Designing a minibinder for the strand edge of a PepSY domain

The edge of a β-sheet poses a mixed chemical problem: a partner must match its backbone hydrogen bonds while accommodating both charged and greasy side chains. Here the target was a PepSY domain-containing protein from Synechococcales, which presented an acidic strand beside a hydrophobic patch. All structures and outcomes below are a model's predictions, plausible but untested.

Target sequence: MATIALATALGLPAPTRADTTPDPARVVAQAPAPAITMQQAINTATEAVPGGRVIEIDLDREKGRVIWEALVESSTGRFEIYVDATTGQIVKKERDD

Starting binder, 67 residues: GPYNNRPANIRVVPEFRRIGRPAGAFRRASPVSRRMTLAQAAEIVQAVLREADRRGLDVRIRVRLNA

Co-folded model of the target and the binder:
């Protein structure tokens, strides 16, 4: 419905009619929205870095797996917190600088 | 609720890659950069995810928050 207008505004490739043809595997595996919202991922990452502030958050979707990657700045350094967008578990924490 | 969303300068940068490309670089799409709330940024992220899923693309969406 409004998908074409949004894709144009964001510079996404225009959809074709072939892109709307049901692929049985794709239709069955169509993923819902991430169970963990952006705000929830920000909250989780902030709790993982005392005194930290999230300055960037990336959503990575590869082969159906969805991960929030939060870059958290604090007085002790920058940290990257990876939050599984389905479970809300922190799957990795690493120093970024 | 705890979601008091004040508008801020937020930049959303979608990047796409065909699923299954082992070393392909993500292709950057046009960014959206304007005053918006975090909730509005999340809606953009959701719309990009739906479109990427519809087209069979992997996606990385960078959301820069006032930094």
């Amino acid at each position: 419905m409004a998908t074409i207008a949004l894709a144009t505004a964001l510079g996404l490739p225009a959809p074709t009619r072939a892109d709307t043809t049901p692929d049985p595997a794709r239709v069955v595996a169509q993923a819902p929205a991430p169970a963990i919202t952006m705000q929830q991922a920000i909250n989780t990452a902030t709790e993982a870095v005392p005194g930290g502030r999230v300055i960037e958050i990336d959503l990575d979707r590869e082969k159906g797996r969805v991960i929030w990657e939060a870059l958290v700045e604090s007085s002790t350094g920058r940290f990257e917190i990876y939050v599984d967008a389905t479970t809300g578990q922190i799957v990795k924490k690493e120093r970024d600088d | 609720g705890p979601y008091n969303n004040r508008p801020a300068n937020i930049r959303v940068v979608p990047e796409f890659r065909r699923i299954g490309r082992p070393a392909g670089a993500f292709r950057r799409a046009s960014p959206v950069s304007r005053r918006m709330t975090l909730a509005q940024a999340a809606e953009i992220v959701q719309a990009v995810l739906r479109e990427a899923d519809r087209r069979g693309l992997d996606v990385r969406i960078r959301v820069r928050l006032n930094a």

The binder's third strand paired with the target's Ile55 through Arg61, while its helix lay against the target's Pro34, Met38, Ile42 and Leu59. A script chose the mutations, and each step was compared with the parent, the best design up to that point.

The first step, Y3F with S30A, gave a predicted equivalent of the parent. The binder's Tyr3 had only grazed the target's Gln39, and its Ser30 the target's Leu10. Neither replacement held a steady contact, suggesting that these loop hydroxyls contributed little.

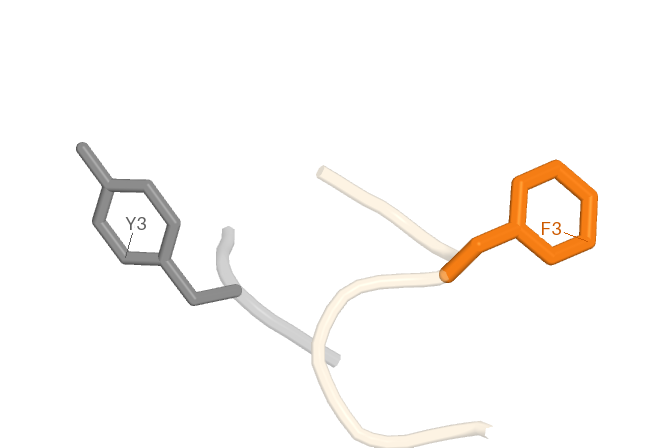
Y3F, with the old side chain in gray and the new in orange; target residues are blue in close-ups, though none is near enough here. Here and below, any dashes link polar atoms that lie close in one sampled model; the text goes by what most predictions agree on, which may be fewer bonds.

With E51D, V59R and R64Q, predicted affinity fell sharply. Shortening the binder's Glu51 lost its packing on the target's Leu12. Its new Arg59 kept the backbone pairing with the target's Arg61 but stopped packing on it, and Gln64 reduced a salt bridge with the target's Glu56 to simple contact. Any of these could have mattered.

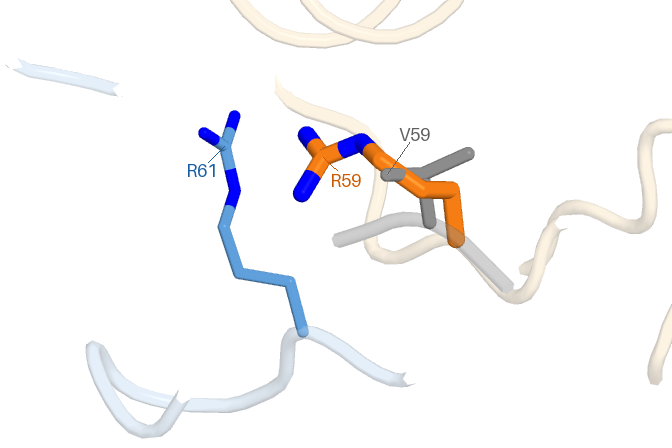
V59R beside the target's Arg61.

Introducing R21E and S30P conserved the modelled affinity. Binder position 21 had no steady contact with either charge, while Pro30 settled against the target's Leu10 and Gly11 to no evident benefit.

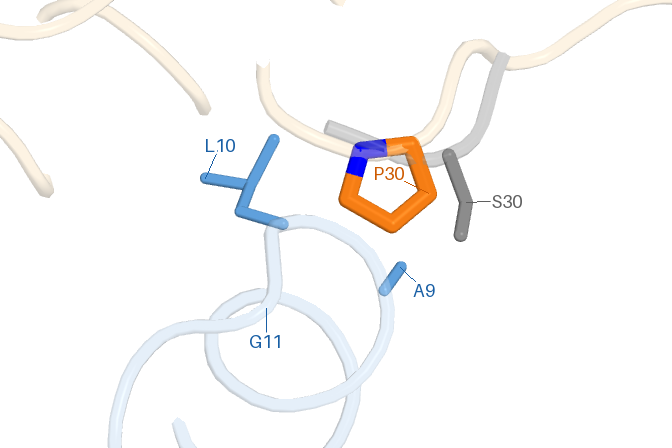
S30P with the target's Ala9, Leu10 and Gly11.

Grafting S30N and R60Q onto the parent left its predicted grip about the same. The binder's Asn30 formed a backbone hydrogen bond with the target's Leu10. Its Gln60 lay against the target's Asp60, as the arginine had, and added a hydrogen bond to the target's Asp58, so a positive charge seemed dispensable there.

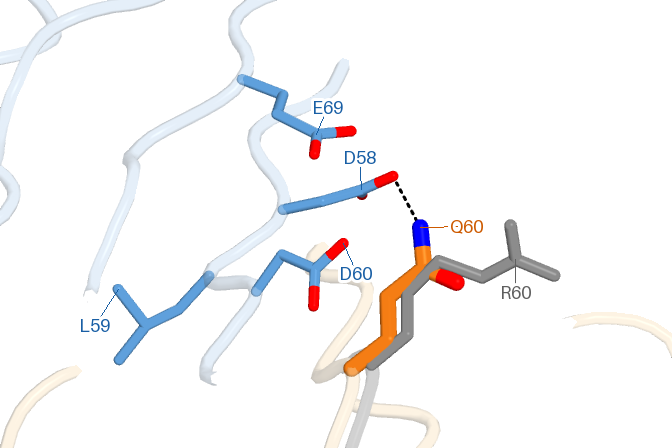
R60Q near the target's Asp58, Leu59, Asp60 and Glu69.

The G56R, L65R variant was a weaker predicted binder. The binder's Arg56 merely brushed the target's Arg26. At the end of the binder's strand, Leu65 had hydrogen bonded to the backbone of the target's Ile55, and Arg65 lost that bond. A charge was probably ill suited to such hydrophobic surroundings.

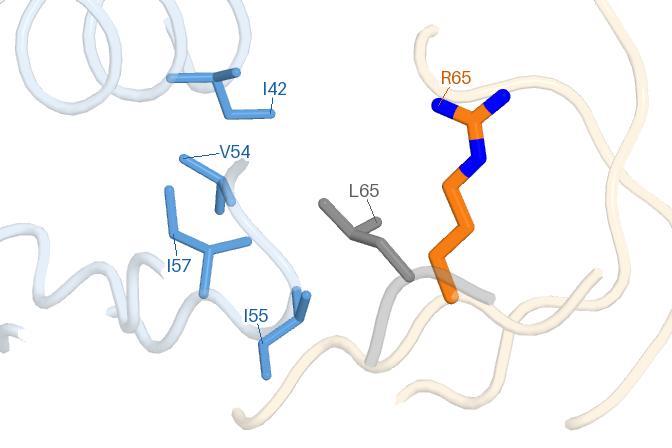
L65R near the target's Ile42, Val54, Ile55 and Ile57.

For E51N with L65K, computed affinity was greatly diminished. Both binder positions lost their contacts, with the target's Leu12 and Ile55 respectively. The pose shifted, and the binder's Val63 came off the target's Ile57. Again a positive charge at position 65 coincided with a frayed strand end.

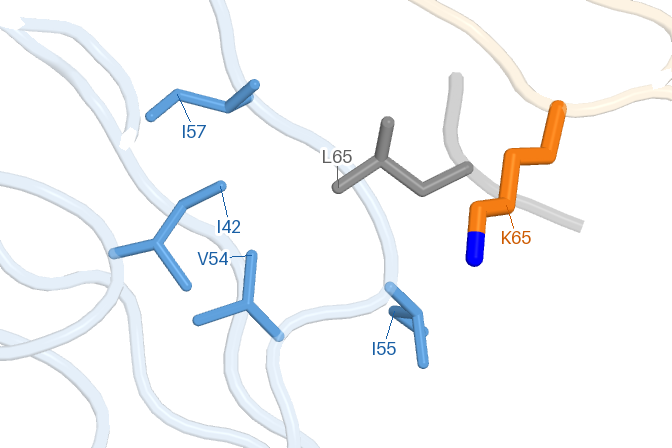
L65K near the target's Ile42, Val54, Ile55 and Ile57.

Together, I61V and L65F improved predicted affinity, and this design became the parent. The binder's Val61 preserved the backbone pairing with the target's Leu59. Its Phe65 kept the bond to the target's Ile55 and spread its ring across Ile42, Val54, Ile55, Glu56 and Ile57. Covering that patch was the likelier source of the gain, which came even though the binder's Arg64 lost its salt bridge to the target's Glu56.

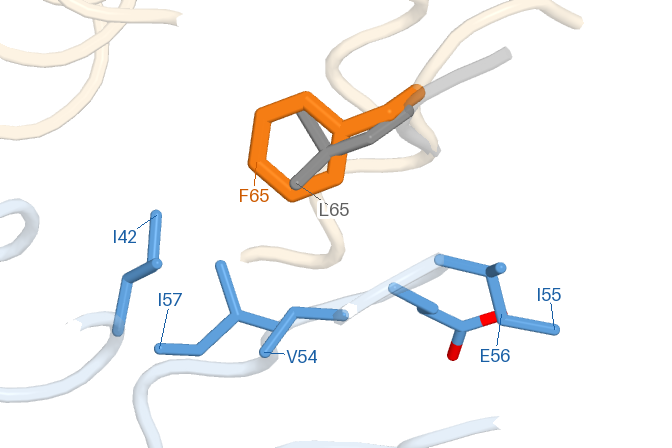
L65F against the target's Ile42 and Val54 through Ile57.

Adding A41M and R55K drastically loosened the predicted grip. In the binder's helix, Ala41 had lightly touched the target's Met38, and Arg55 its Pro13. Methionine may have crowded the helix, but the variant could not be placed reliably on the target, leaving no contacts to interpret.

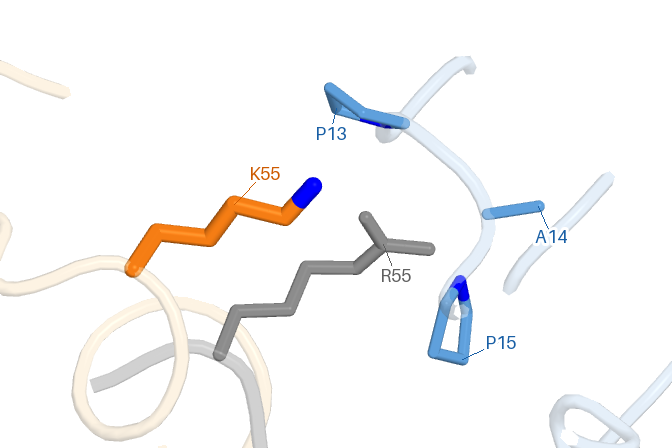
R55K with the target's Pro13, Ala14 and Pro15.

The F26L, L38M, R54I variant was expected to bind about as well as the parent. The binder's Met38 retained the leucine's packing on the target's Met38 and Ile42, though not Gln39, so another flexible hydrophobe seemed acceptable. Binder positions 26 and 54 were marginal before and after.

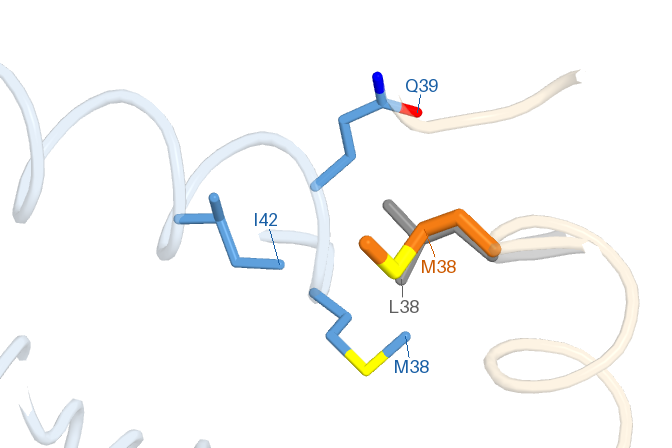
L38M against the target's Met38, Gln39 and Ile42.

With F16N and L49F, modelled affinity dropped far below the parent's. The binder's Asn16 gave up packing on the target's Leu12. Its Leu49 had nestled against the target's Pro34 and Leu59 and made a backbone hydrogen bond to Arg61. Phe49 lost Pro34 and that bond, reaching toward the target's Asp60 and Val66 as the pose moved. The ring may have been too bulky.

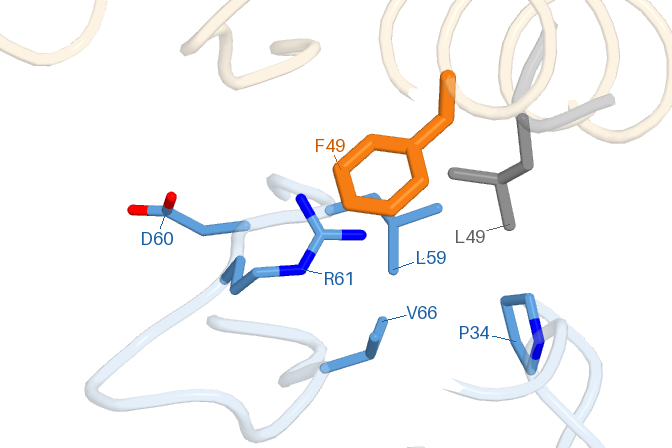
L49F among the target's Pro34, Leu59, Asp60, Arg61 and Val66.

Introducing F26D and D53W left predicted affinity roughly unchanged. The binder's Asp26 lost a faint contact with the target's Glu62. Its Trp53 exchanged a salt bridge with the target's Arg61 for packing on that residue and on Gln30 through Pro32, plus a hydrogen bond to the Gln30 backbone. It was perhaps an even trade.

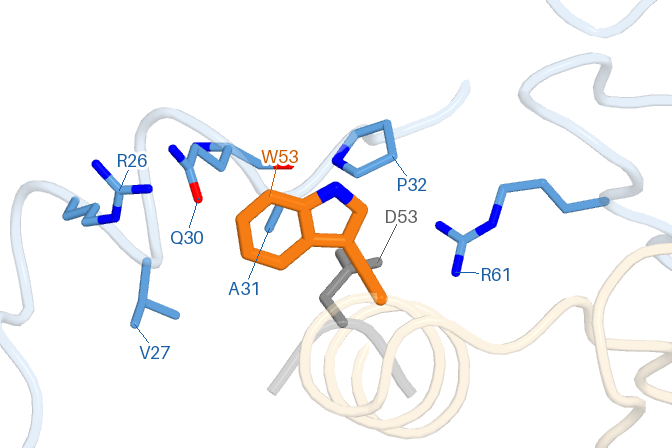
D53W near the target's Gln30, Ala31, Pro32 and Arg61.

Putting S30A, A41L and L49Q on the parent loosened its computed grip severely. The binder's Ala30 held no steady contact, and its Leu41 packed on the target's Met38. Polar Gln49 abandoned the target's Pro34 and Leu59, touching only Arg61. The pose changed and the binder's Val59 came unpaired from the target's Arg61, suggesting that Leu49 had helped seat the strand, although the larger residue at 41 was also suspect.

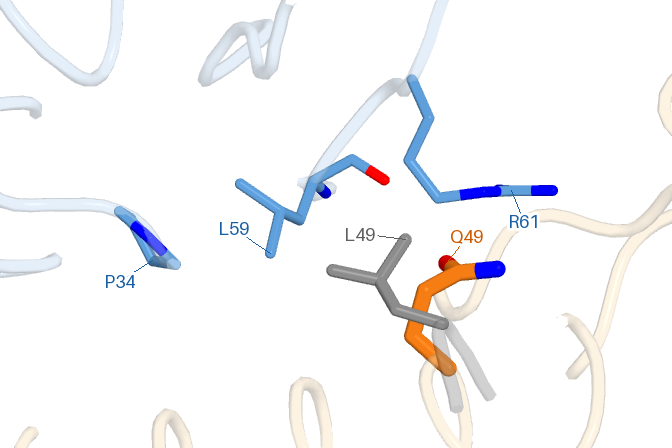
L49Q near the target's Pro34, Leu59 and Arg61.

The F26Y, V48A variant was a stronger predicted binder and took over as parent. The binder's Tyr26 grazed the target's Glu62 just as phenylalanine had, while Ala48 dropped a slight contact with the target's Leu10. These contacts did not explain the gain.

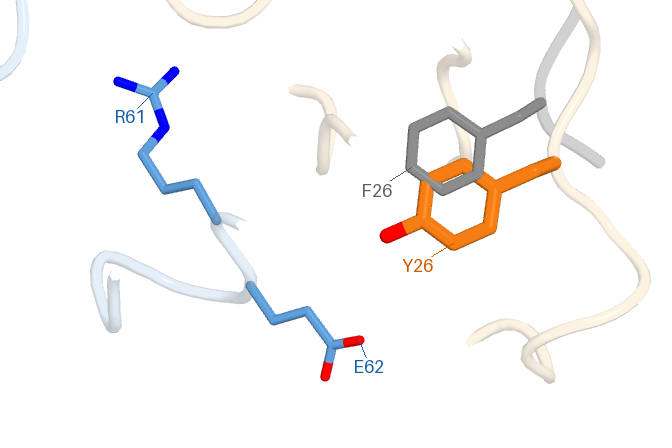
F26Y beside the target's Arg61 and Glu62.

For A48L with R64F, predicted affinity declined. Binder position 48 still had no steady contact, and Phe64 lay on the target's Glu56 as arginine had, but without a complementary charge. The binder's Val59 also stopped packing on the target's Arg61.

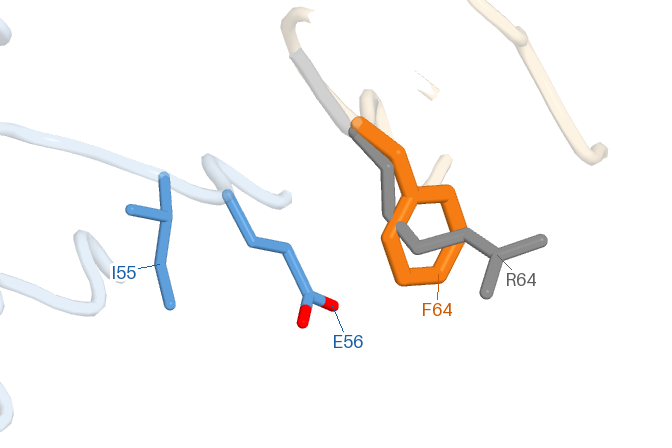
R64F beside the target's Ile55 and Glu56.

Introducing L49R and A52V badly compromised modelled affinity. The binder's Val52 lost alanine's light touch on the target's Arg61. Its Arg49 gained a salt bridge to the target's Asp60 and a hydrogen bond to the Leu59 backbone, but left Pro34 and Arg61. The pose shifted and contacts with the target's Glu62 and Lys63 disappeared. New polar bonds apparently could not replace the leucine's fit.

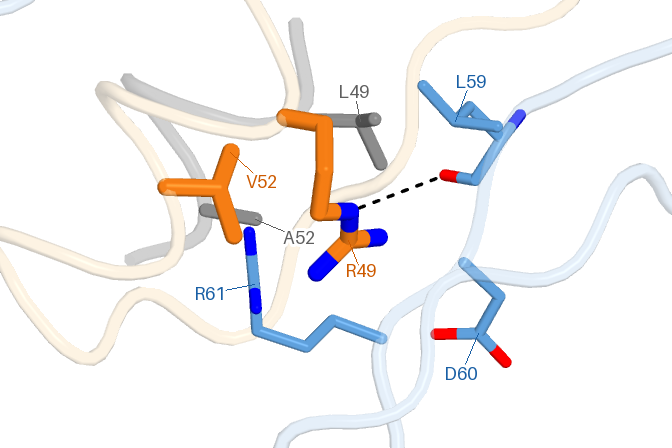
L49R and A52V near the target's Leu59, Asp60 and Arg61.

Grafting in D58A and V59L made little difference to the predicted grip. The binder's Ala58 still touched the target's Glu62 but lost a hydrogen bond to the Lys63 backbone. Its Leu59 stayed paired with the target's Arg61 without packing on it. Removing an acid from beside the target's Glu62 may have offset those losses.

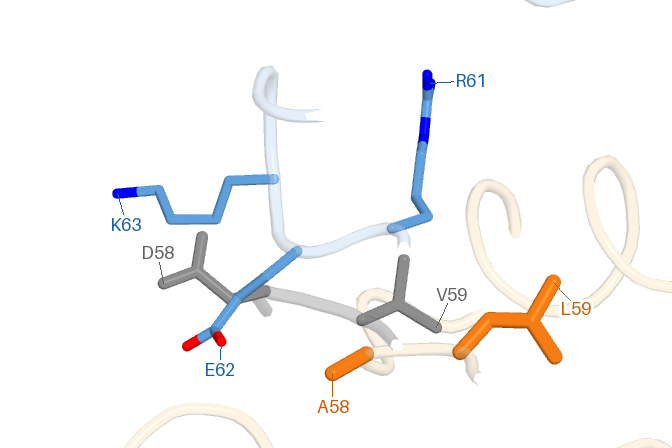
D58A and V59L along the target's Arg61, Glu62 and Lys63.

The I44L, F65W variant was predicted to bind more weakly than the parent. Binder position 44 had no steady contact either way. Trp65 covered much the same patch as phenylalanine, adding a hydrogen bond to the backbone of the target's Val54 but losing touch with Glu56. The larger ring may have fitted less well, or Leu44 may have disturbed the binder's own fold.

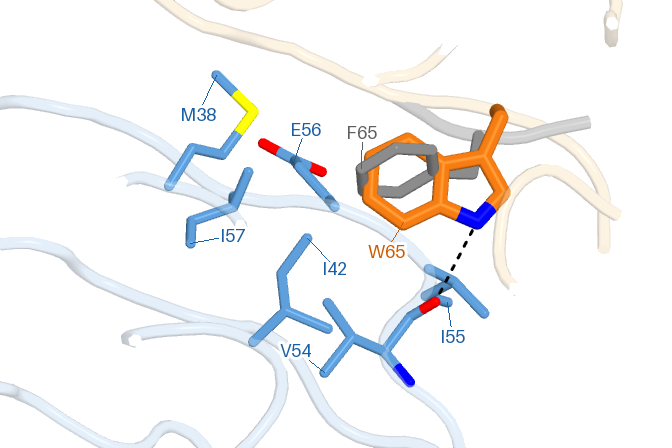
F65W against the target's Met38, Ile42 and Val54 through Ile57.

With V13T, R17K and R50S, predicted affinity rose, and all three were kept. Binder position 13 remained out of contact, and Lys17 preserved the salt bridge to the target's Glu62. The binder's Arg50 had made no steady contact, whereas Ser50 hydrogen bonded to the backbone of the target's Ala31, as Gln46 now did too. The binder's Tyr26 also found a hydrogen bond to the target's Asp60. The smaller serine plausibly let the target's loop settle against the helix.

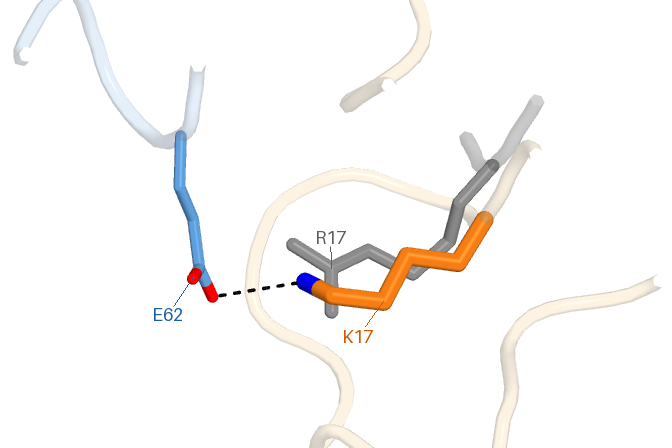
R17K with the target's Glu62.

That design was the best overall, with a confidently modelled interface and a far better predicted affinity than the start. It carried V13T, R17K, F26Y, V48A, R50S, I61V and L65F.

Final binder: GPYNNRPANIRVTPEFKRIGRPAGAYRRASPVSRRMTLAQAAEIVQAALSEADRRGLDVRVRVRFNA

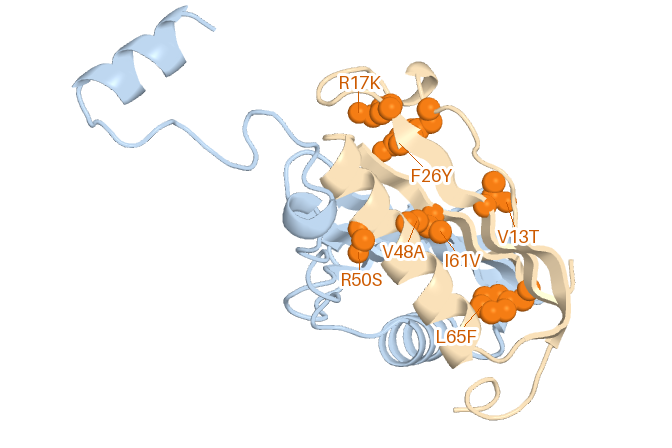
The final complex, with the target pale blue, the binder pale orange and side chains changed from the start as orange spheres.

The predictions favored a binder strand paired through positions 59, 61, 63 and 65 with the target's Arg61, Leu59, Ile57 and Ile55, ending in phenylalanine over the patch around Ile42. They favored leucine at binder position 49 against the target's Pro34 and Leu59, and aliphatic side chains at 38, 45 and 63 around the target's Met38. At the rim, the favored design placed positive binder residues at 17, 62 and 64 against the target's Glu62, Asp58 and Glu56, with hydrogen bond donors at 26, 46 and 50 for the target's Asp60 and Ala31.

Because mutations came in groups, individual blame remained an inference. Still, the predictions argued against a positive charge or tryptophan at binder position 65, an aromatic, polar or charged replacement for Leu49, a larger residue at 41, and a shorter one for Glu51.